Substitutions in a minibinder against Roseateles OmpA

The target, cell envelope biogenesis protein OmpA from Roseateles: MSRKDQPLFQMQGRKGLHLLALAGVLLLSACAQTPPSPQIKPEKYTAVQVKQFKALGFVETDEGWELNLNTNLLFEFDSDRLQSHHVASIQRVAQAMQASGIEAIRIEGHTDNVGSADYNLRLSQRRANAVAQTLVEAGMKSDQMLVKGFGSQKPIADNKSEIGRAQNRRVILIIPAA

The starting binder, a 72-residue minibinder: EEEEEELEALDEAELIELYDEALEEYLDAVDALLKGDPKAQKKSEKAFKRMQRYNELIVAQRERRRRRRRRR

Predicted complex (target, then binder):
Amino acid sequence: MSRKDQPLFQMQGRKGLHLLALAGVLLLSACAQTPPSPQIKPEKYTAVQVKQFKALGFVETDEGWELNLNTNLLFEFDSDRLQSHHVASIQRVAQAMQASGIEAIRIEGHTDNVGSADYNLRLSQRRANAVAQTLVEAGMKSDQMLVKGFGSQKPIADNKSEIGRAQNRRVILIIPAA
Amino acid sequence: EEEEEELEALDEAELIELYDEALEEYLDAVDALLKGDPKAQKKSEKAFKRMQRYNELIVAQRERRRRRRRRR
Repeated sequence: MSRKDQPLFQMQGRKGLHLLALAGVLLLSACAQTPPSPQIKPEKYTAVQVKQFKALGFVETDEGWELNLNTNLLFEFDSDRLQSHHVASIQRVAQAMQASGIEAIRIEGHTDNVGSADYNLRLSQRRANAVAQTLVEAGMKSDQMLVKGFGSQKPIADNKSEIGRAQNRRVILIIPAA
Repeated sequence: EEEEEELEALDEAELIELYDEALEEYLDAVDALLKGDPKAQKKSEKAFKRMQRYNELIVAQRERRRRRRRRR
């Protein structure tokens, strides 16, 4: 219970006082031998998991790991119904995600800029919901999903070209960053 | 390059069939990776890249058809 500048020494002798003070300083330095390393946040995901994310087609971004499901082949025009063979494919991806230890996921729906903003918000939400429902049917937990449609609010390509509009029509799966 | 020219000549239905084949290869390779096959990761990544390429070609085909309709 001693204060640092008083009894922690073992200073008794007069010559020994100098040596004990130096020894006390050296002991304190030795006890502080590990300045706490800058606390490197542990990688949230193992090297094995990262290999699995990449094999699934996820790409690392500032938001985490993203898988872009271009909707051009997933949905009929102007529809929120997944084509039946894609339901099975999404279910196999869901199983691989679960086997890779993925529990929490964000699902974002996006459109091009054709049509009204309100309509596109609703369509993108319904498309994101359809993908989310398929993941739930494959065993993922709905209370660990965030599902949101953004309509045309977040383009990633030029809406003036069909190629750009096709890139903007997407559902994105996002594994959160560590 | 010769394969790329042939791909660009395919119609939409042929490209969709190629896309579906690559999708199946991708899914099979992912399953193999999860079972510990060390060669499966590269196989899965190659199949996924082919899926992306075929999707790009389908979009390009649809754009060419749209331009032709506008010109009549």

The site on the target includes a helix carrying Q52, A55 and L56, another carrying S89, R92, A96 and A99, a stretch from L67 to L73, and a patch around E162. The binder meets it with its second and third helices. All structures and outcomes here come from prediction, and real binding may differ. Each mutant is compared with the parent sequence, the best design so far.

Problem. Characterise the effect of Y19->M/L34->K on predicted binding. Binder Y19 rests on target L73, and binder L34 on target Q52, A96 and A99.

Solution. Predicted binding suffers greatly, and no reliable complex emerges. Lysine may be a poor partner for the alanines, though either substitution could be responsible.

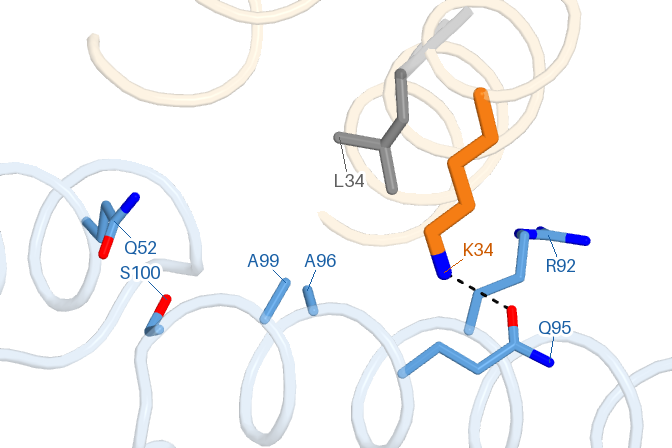
L34->K near target Q52, A96 and A99, with the old side chain gray, the new one orange and target residues blue. Dashes in these pictures mark polar contacts in a single prediction; some don't hold up in repeat predictions, and the text doesn't count them.

Problem. Does D28->N/E45->N/E63->Q improve modelled recognition? Binder D28 forms a salt bridge with target R92, binder E45 grazes target K54 and A55, and binder E63 lies against the like-charged target E162.

Solution. No, predicted recognition worsens sharply, leaving the binder's position uncertain. Removing three negative charges may cost more attraction than it relieves repulsion.

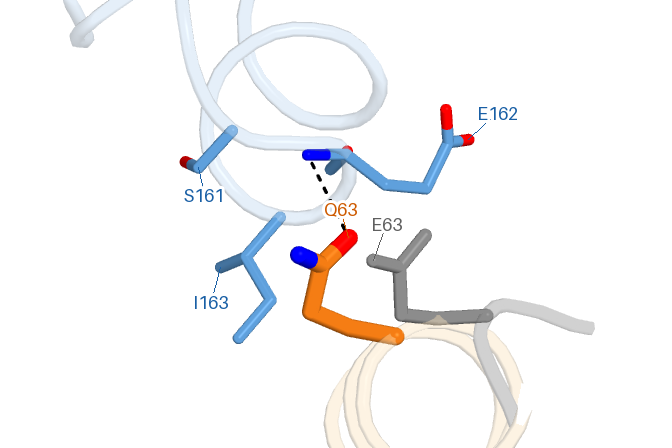
E63->Q beside target S161, E162 and I163.

Problem. Say we engineer E24->M/F48->L/V59->R. Binder E24 pairs with target R92, binder F48 lies on target G57 and L67, and binder V59 on target E162, I163 and A166. Gain, loss or no real change?

Solution. A large predicted loss, with no dependable arrangement. Shrinking the phenylalanine and putting a long, charged arginine in place of valine could both disturb packing.

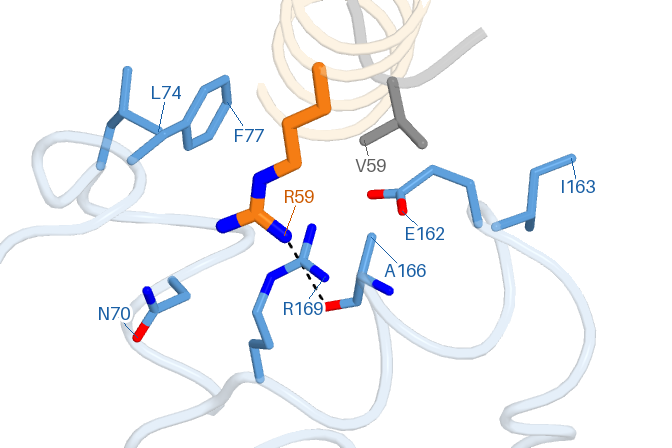
V59->R near target E162, I163, A166 and R169.

Problem. Is L23->F/D28->S/E63->Y predicted to bind better or worse than the parent sequence? Binder L23 touches target S89, while binder D28 and E63 meet target R92 and E162 respectively.

Solution. Worse, by prediction. Binder F23 and Y63 keep their predecessors' partners, but S28 has none. The lost salt bridge is one possible cause.

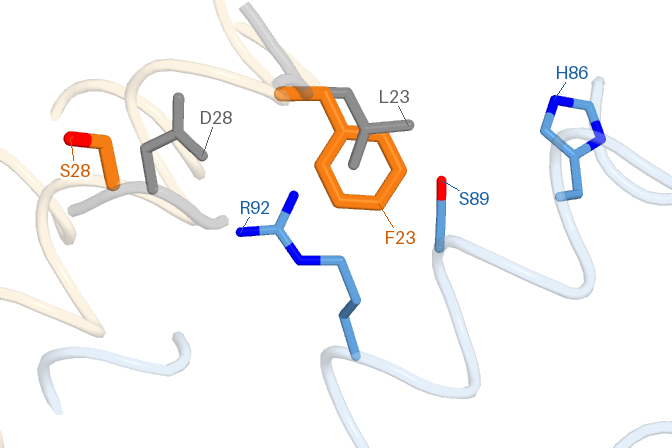
L23->F/D28->S with target H86, S89 and R92.

Problem. What does N55->H do to computed affinity? Binder N55 only brushes target N70, N72 and L73.

Solution. It reduces predicted affinity. Histidine finds no lasting contact, perhaps because its ring fits this stretch less well than a small polar side chain.

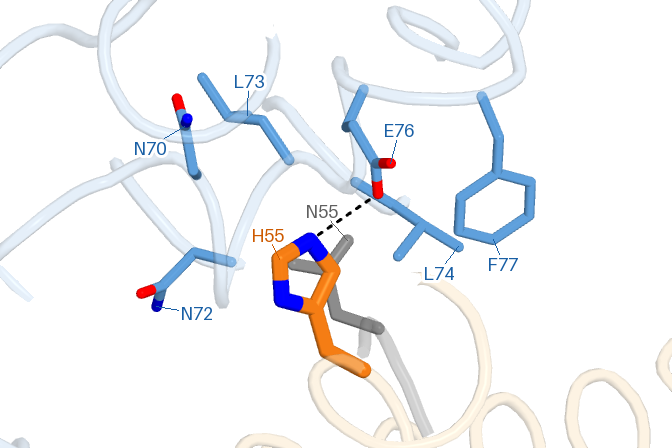
N55->H near target N70, N72 and L73.

Problem. Characterise the effect of Y19->D/E63->R. Binder Y19 covers target L73, and binder E63 sits by target E162.

Solution. Modelled binding suffers badly, and the complex is unresolved. Arginine could in principle attract the target glutamate, but aspartate is probably a poor replacement for a ring lying on leucine. Neither effect is isolated.

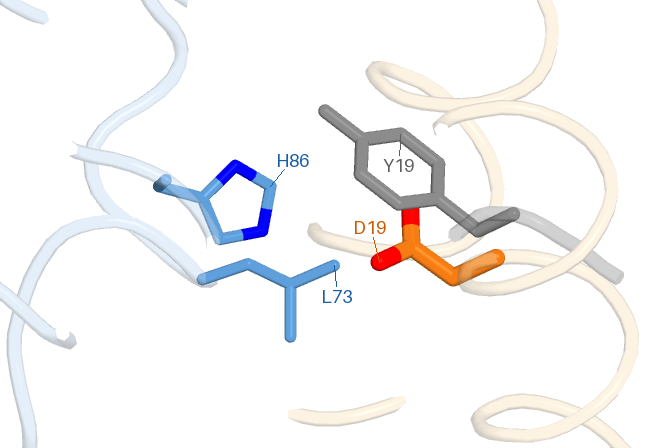
Y19->D with target L73 and H86.

Problem. Is Y26->R expected to improve recognition? Binder Y26 lies against target L56 and hydrogen-bonds to its backbone.

Solution. No, predicted recognition worsens, and the binder has no clear placement. Tyrosine offers both a flat nonpolar face and a hydroxyl, a pairing that flexible, charged arginine probably cannot reproduce.

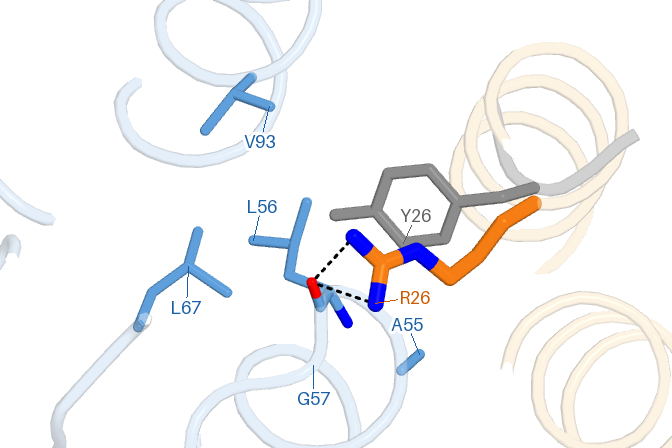
Y26->R near target A55, L56 and V93.

Problem. Say we engineer D20->Q/L34->W. Binder D20 scarcely reaches target H85, while binder L34 nestles among target Q52, A96 and A99. Gain, loss or no real change?

Solution. A heavy predicted loss, without a trustworthy complex. Tryptophan may be too bulky here, although the other substitution could contribute.

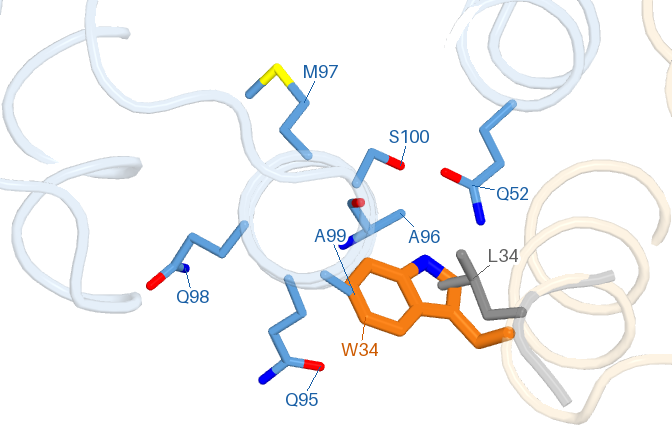
L34->W, laid onto the earlier design's pose, near target Q52, A96 and A99.

Problem. Is L34->N expected to bind better or worse, given binder L34's contacts with target Q52, A96 and A99?

Solution. Worse; predicted binding drops and the docking becomes uncertain. Asparagine is roughly as long as leucine but polar, suggesting that this spot needs a nonpolar side chain.

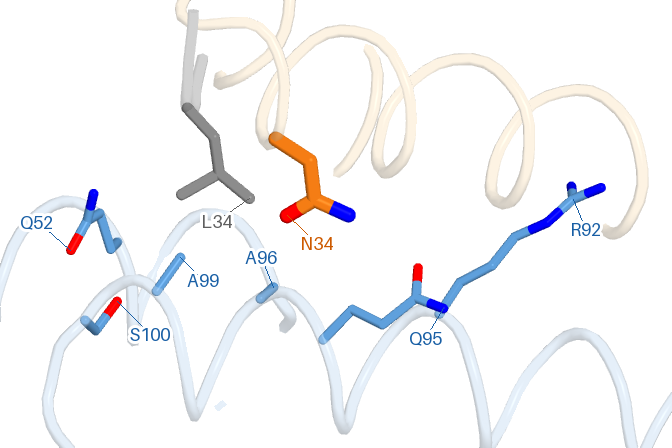
L34->N among target Q52, A96 and A99.

Problem. What does E24->Q do to modelled affinity? Binder E24 is salt-bridged to target R92.

Solution. It raises predicted affinity, and this mutant becomes the parent sequence. Binder Q24 holds no steady contact, and binder D28 also loses its bridge to target R92. Binder Y19 gains packing and a hydrogen bond with target H86, and binder L23 moves from target S89 to H85. The helix may settle better with one fewer acid around the arginine.

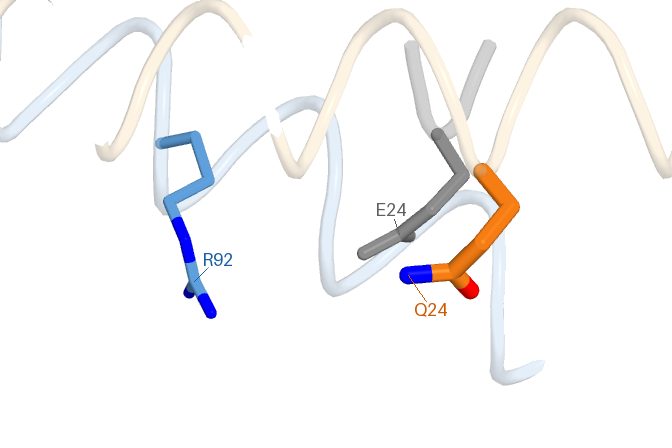
E24->Q beside target R92.

Problem. Characterise the effect of L34->Y. In this parent sequence, binder L34 rests on target Q95 and A96.

Solution. Predicted binding suffers severely, with no convincing complex. As with tryptophan, a large rigid ring probably fits poorly against this target helix.

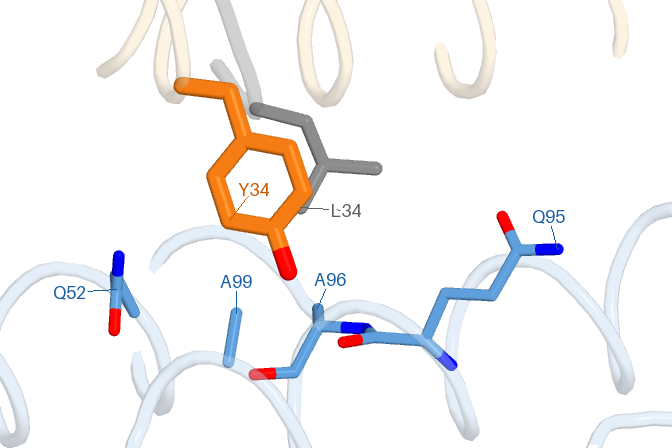
L34->Y near target Q52, Q95, A96 and A99.

Problem. Does L33->V/E45->M improve computed recognition? Binder L33 just grazes target A55, and binder E45 lies against target K54 and A55.

Solution. Yes, predicted recognition improves, and both substitutions are kept. Binder V33 sits on target A55, and binder M45 on target K54. Binder L23 returns to target S89, and target R92 regains binder D28 and hydrogen-bonds to the backbone of binder L27, while the bond from binder Y19 to target H86 goes. Closer nonpolar packing may explain the gain, but neither substitution can be credited alone.

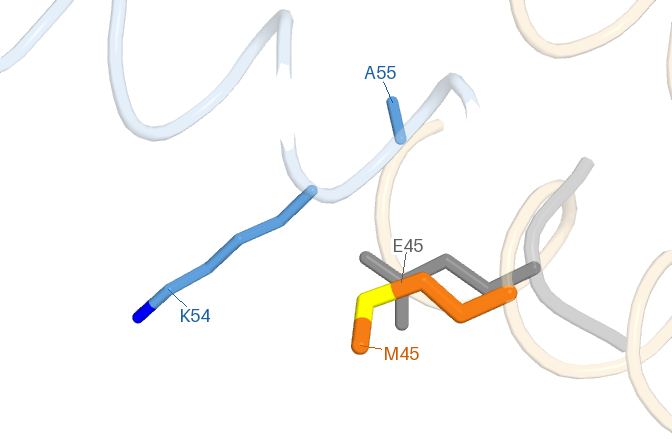
E45->M beside target K54 and A55.

Problem. Say we engineer D20->E/E63->K/R67->H. Binder D20 brushes target H85, binder E63 abuts target E162, and binder R67 has no regular partner. Gain, loss or no real change?

Solution. A predicted loss. Binder E20 and H67 add nothing, and K63 hardly reaches target E162, so the charge reversal yields no salt bridge. The backbone bond from binder L27 to target R92 also disappears, for no evident reason.

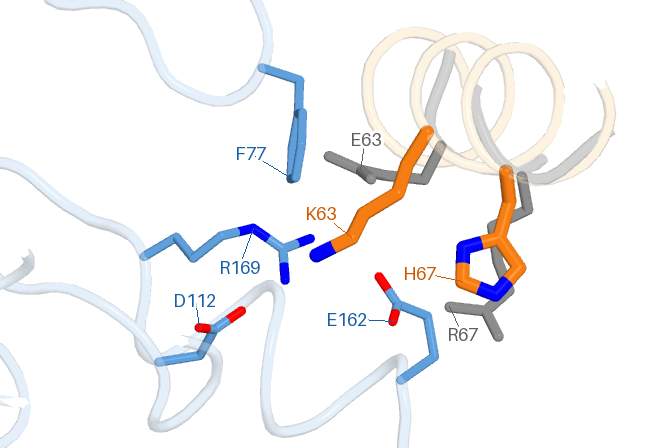
E63->K/R67->H near target E162 and R169, with the old binder laid onto the new pose.

Problem. Is D20->V/Q52->T/N55->L predicted to bind better or worse? Binder D20 skims target H85, binder Q52 lacks a steady contact, and binder N55 now hydrogen-bonds to target N70 and touches L73.

Solution. Much worse, by prediction, with no credible placement. Leucine's side chain cannot hydrogen-bond as asparagine's does, which may be part of the cause.

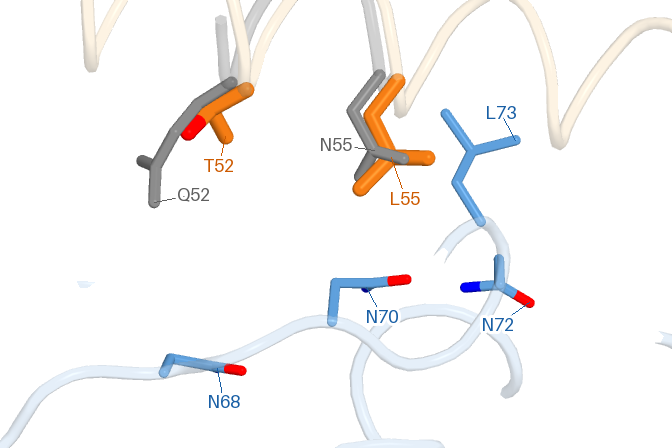
Q52->T/N55->L with target N68, N70, N72 and L73.

Problem. What does E2->L/N55->D/I58->V do to expected affinity? Binder E2 has no stable target contact, binder N55 bonds to target N70, and binder N55 and I58 both touch target L73.

Solution. It raises predicted affinity, and all three substitutions carry forward. Binder D55 packs against target N72 and L73, hydrogen-bonding to N72 and to the L73 backbone. Binder V58 stays on target L73, and binder L2 remains uninvolved. A short hydrogen-bond acceptor plausibly suits this loop, though D55 is not tested alone.

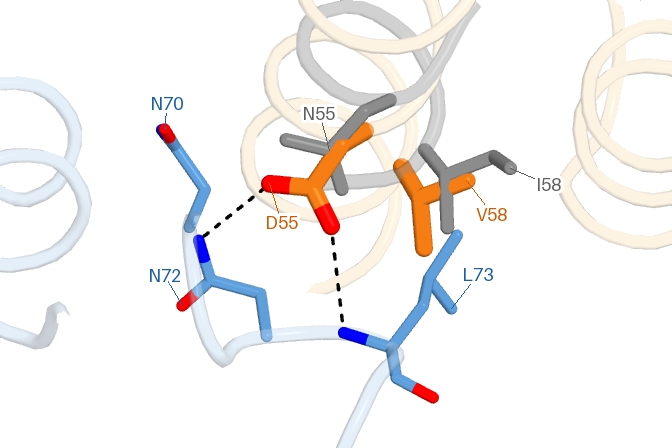
N55->D/I58->V against target N70, N72 and L73.

Problem. Characterise the effect of L34->M. Binder L34 again touches target Q52, A96 and A99.

Solution. Predicted binding is essentially unaltered, so leucine stays. Methionine keeps target Q52 and A96 and trades A99 for L56. Nonpolar, pliable and similar in size, it probably supplies what the polar and aromatic replacements cannot.

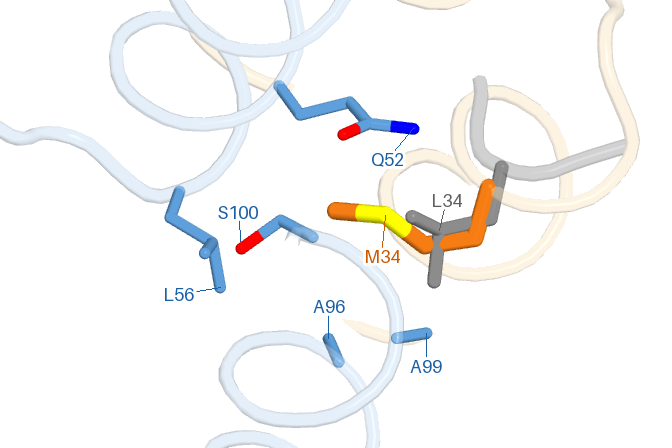
L34->M among target Q52, L56, A96 and A99.

Problem. Does D31->E/M45->D improve modelled recognition? Binder D31 forms a salt bridge with target R92, and binder M45 lies along target K54.

Solution. No, predicted recognition worsens greatly. Binder E31 keeps the bridge, but D45 fails to engage the lysine despite its opposite charge. Binder D20 and Q24 gain hydrogen bonds, while binder Y26, V33 and L34 lose packing on target V93, Q52 and A99 respectively. The binder may shift at the expense of close packing, through either substitution.

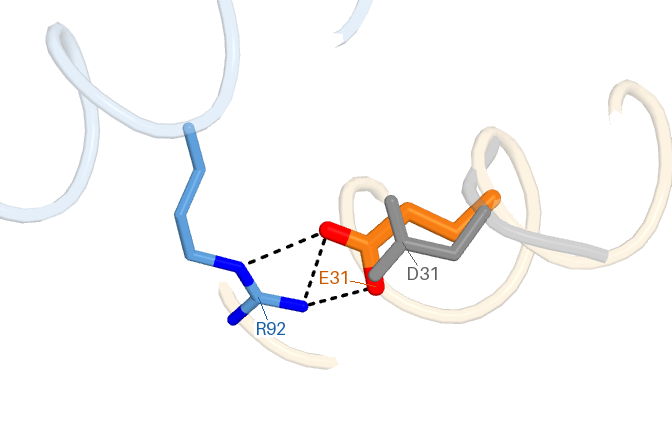
D31->E beside target R92.

The best design carries E2->L/E24->Q/L33->V/E45->M/N55->D/I58->V and is predicted to bind far better than the start, with a confidently modelled interface.

Its sequence: ELEEEELEALDEAELIELYDEALQEYLDAVDAVLKGDPKAQKKSMKAFKRMQRYDELVVAQRERRRRRRRRR

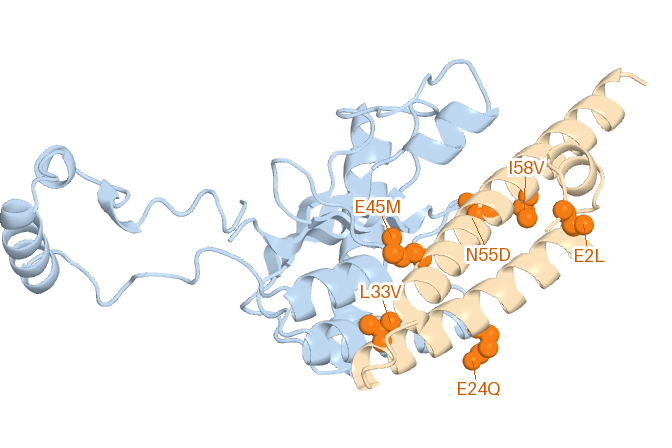
The final complex, with the target pale blue, the binder pale orange and side chains that differ from the start as orange spheres.

The predictions favor a medium-sized nonpolar side chain, leucine or methionine, at binder position 34, against target Q52 and A96, and tyrosine at 26, against target L56. Around target R92, they favor neutral glutamine at binder position 24, with D28 and D31 supplying the salt bridges.

With less certainty, since these residues change only in groups, they favor binder V33 on target A55, binder M45 on target K54, and binder D55 and V58 at the target N72 and L73 loop. Binder Y19, F48 and V59 provide further packing in the best design.

The predictions argue against polar or aromatic residues at binder position 34, arginine at 26 and histidine at 55. They also caution against designing by charge alone: removing the salt bridge at binder position 24 helps, and no mutant that replaces binder E63 improves, despite its like-charged neighbour on the target.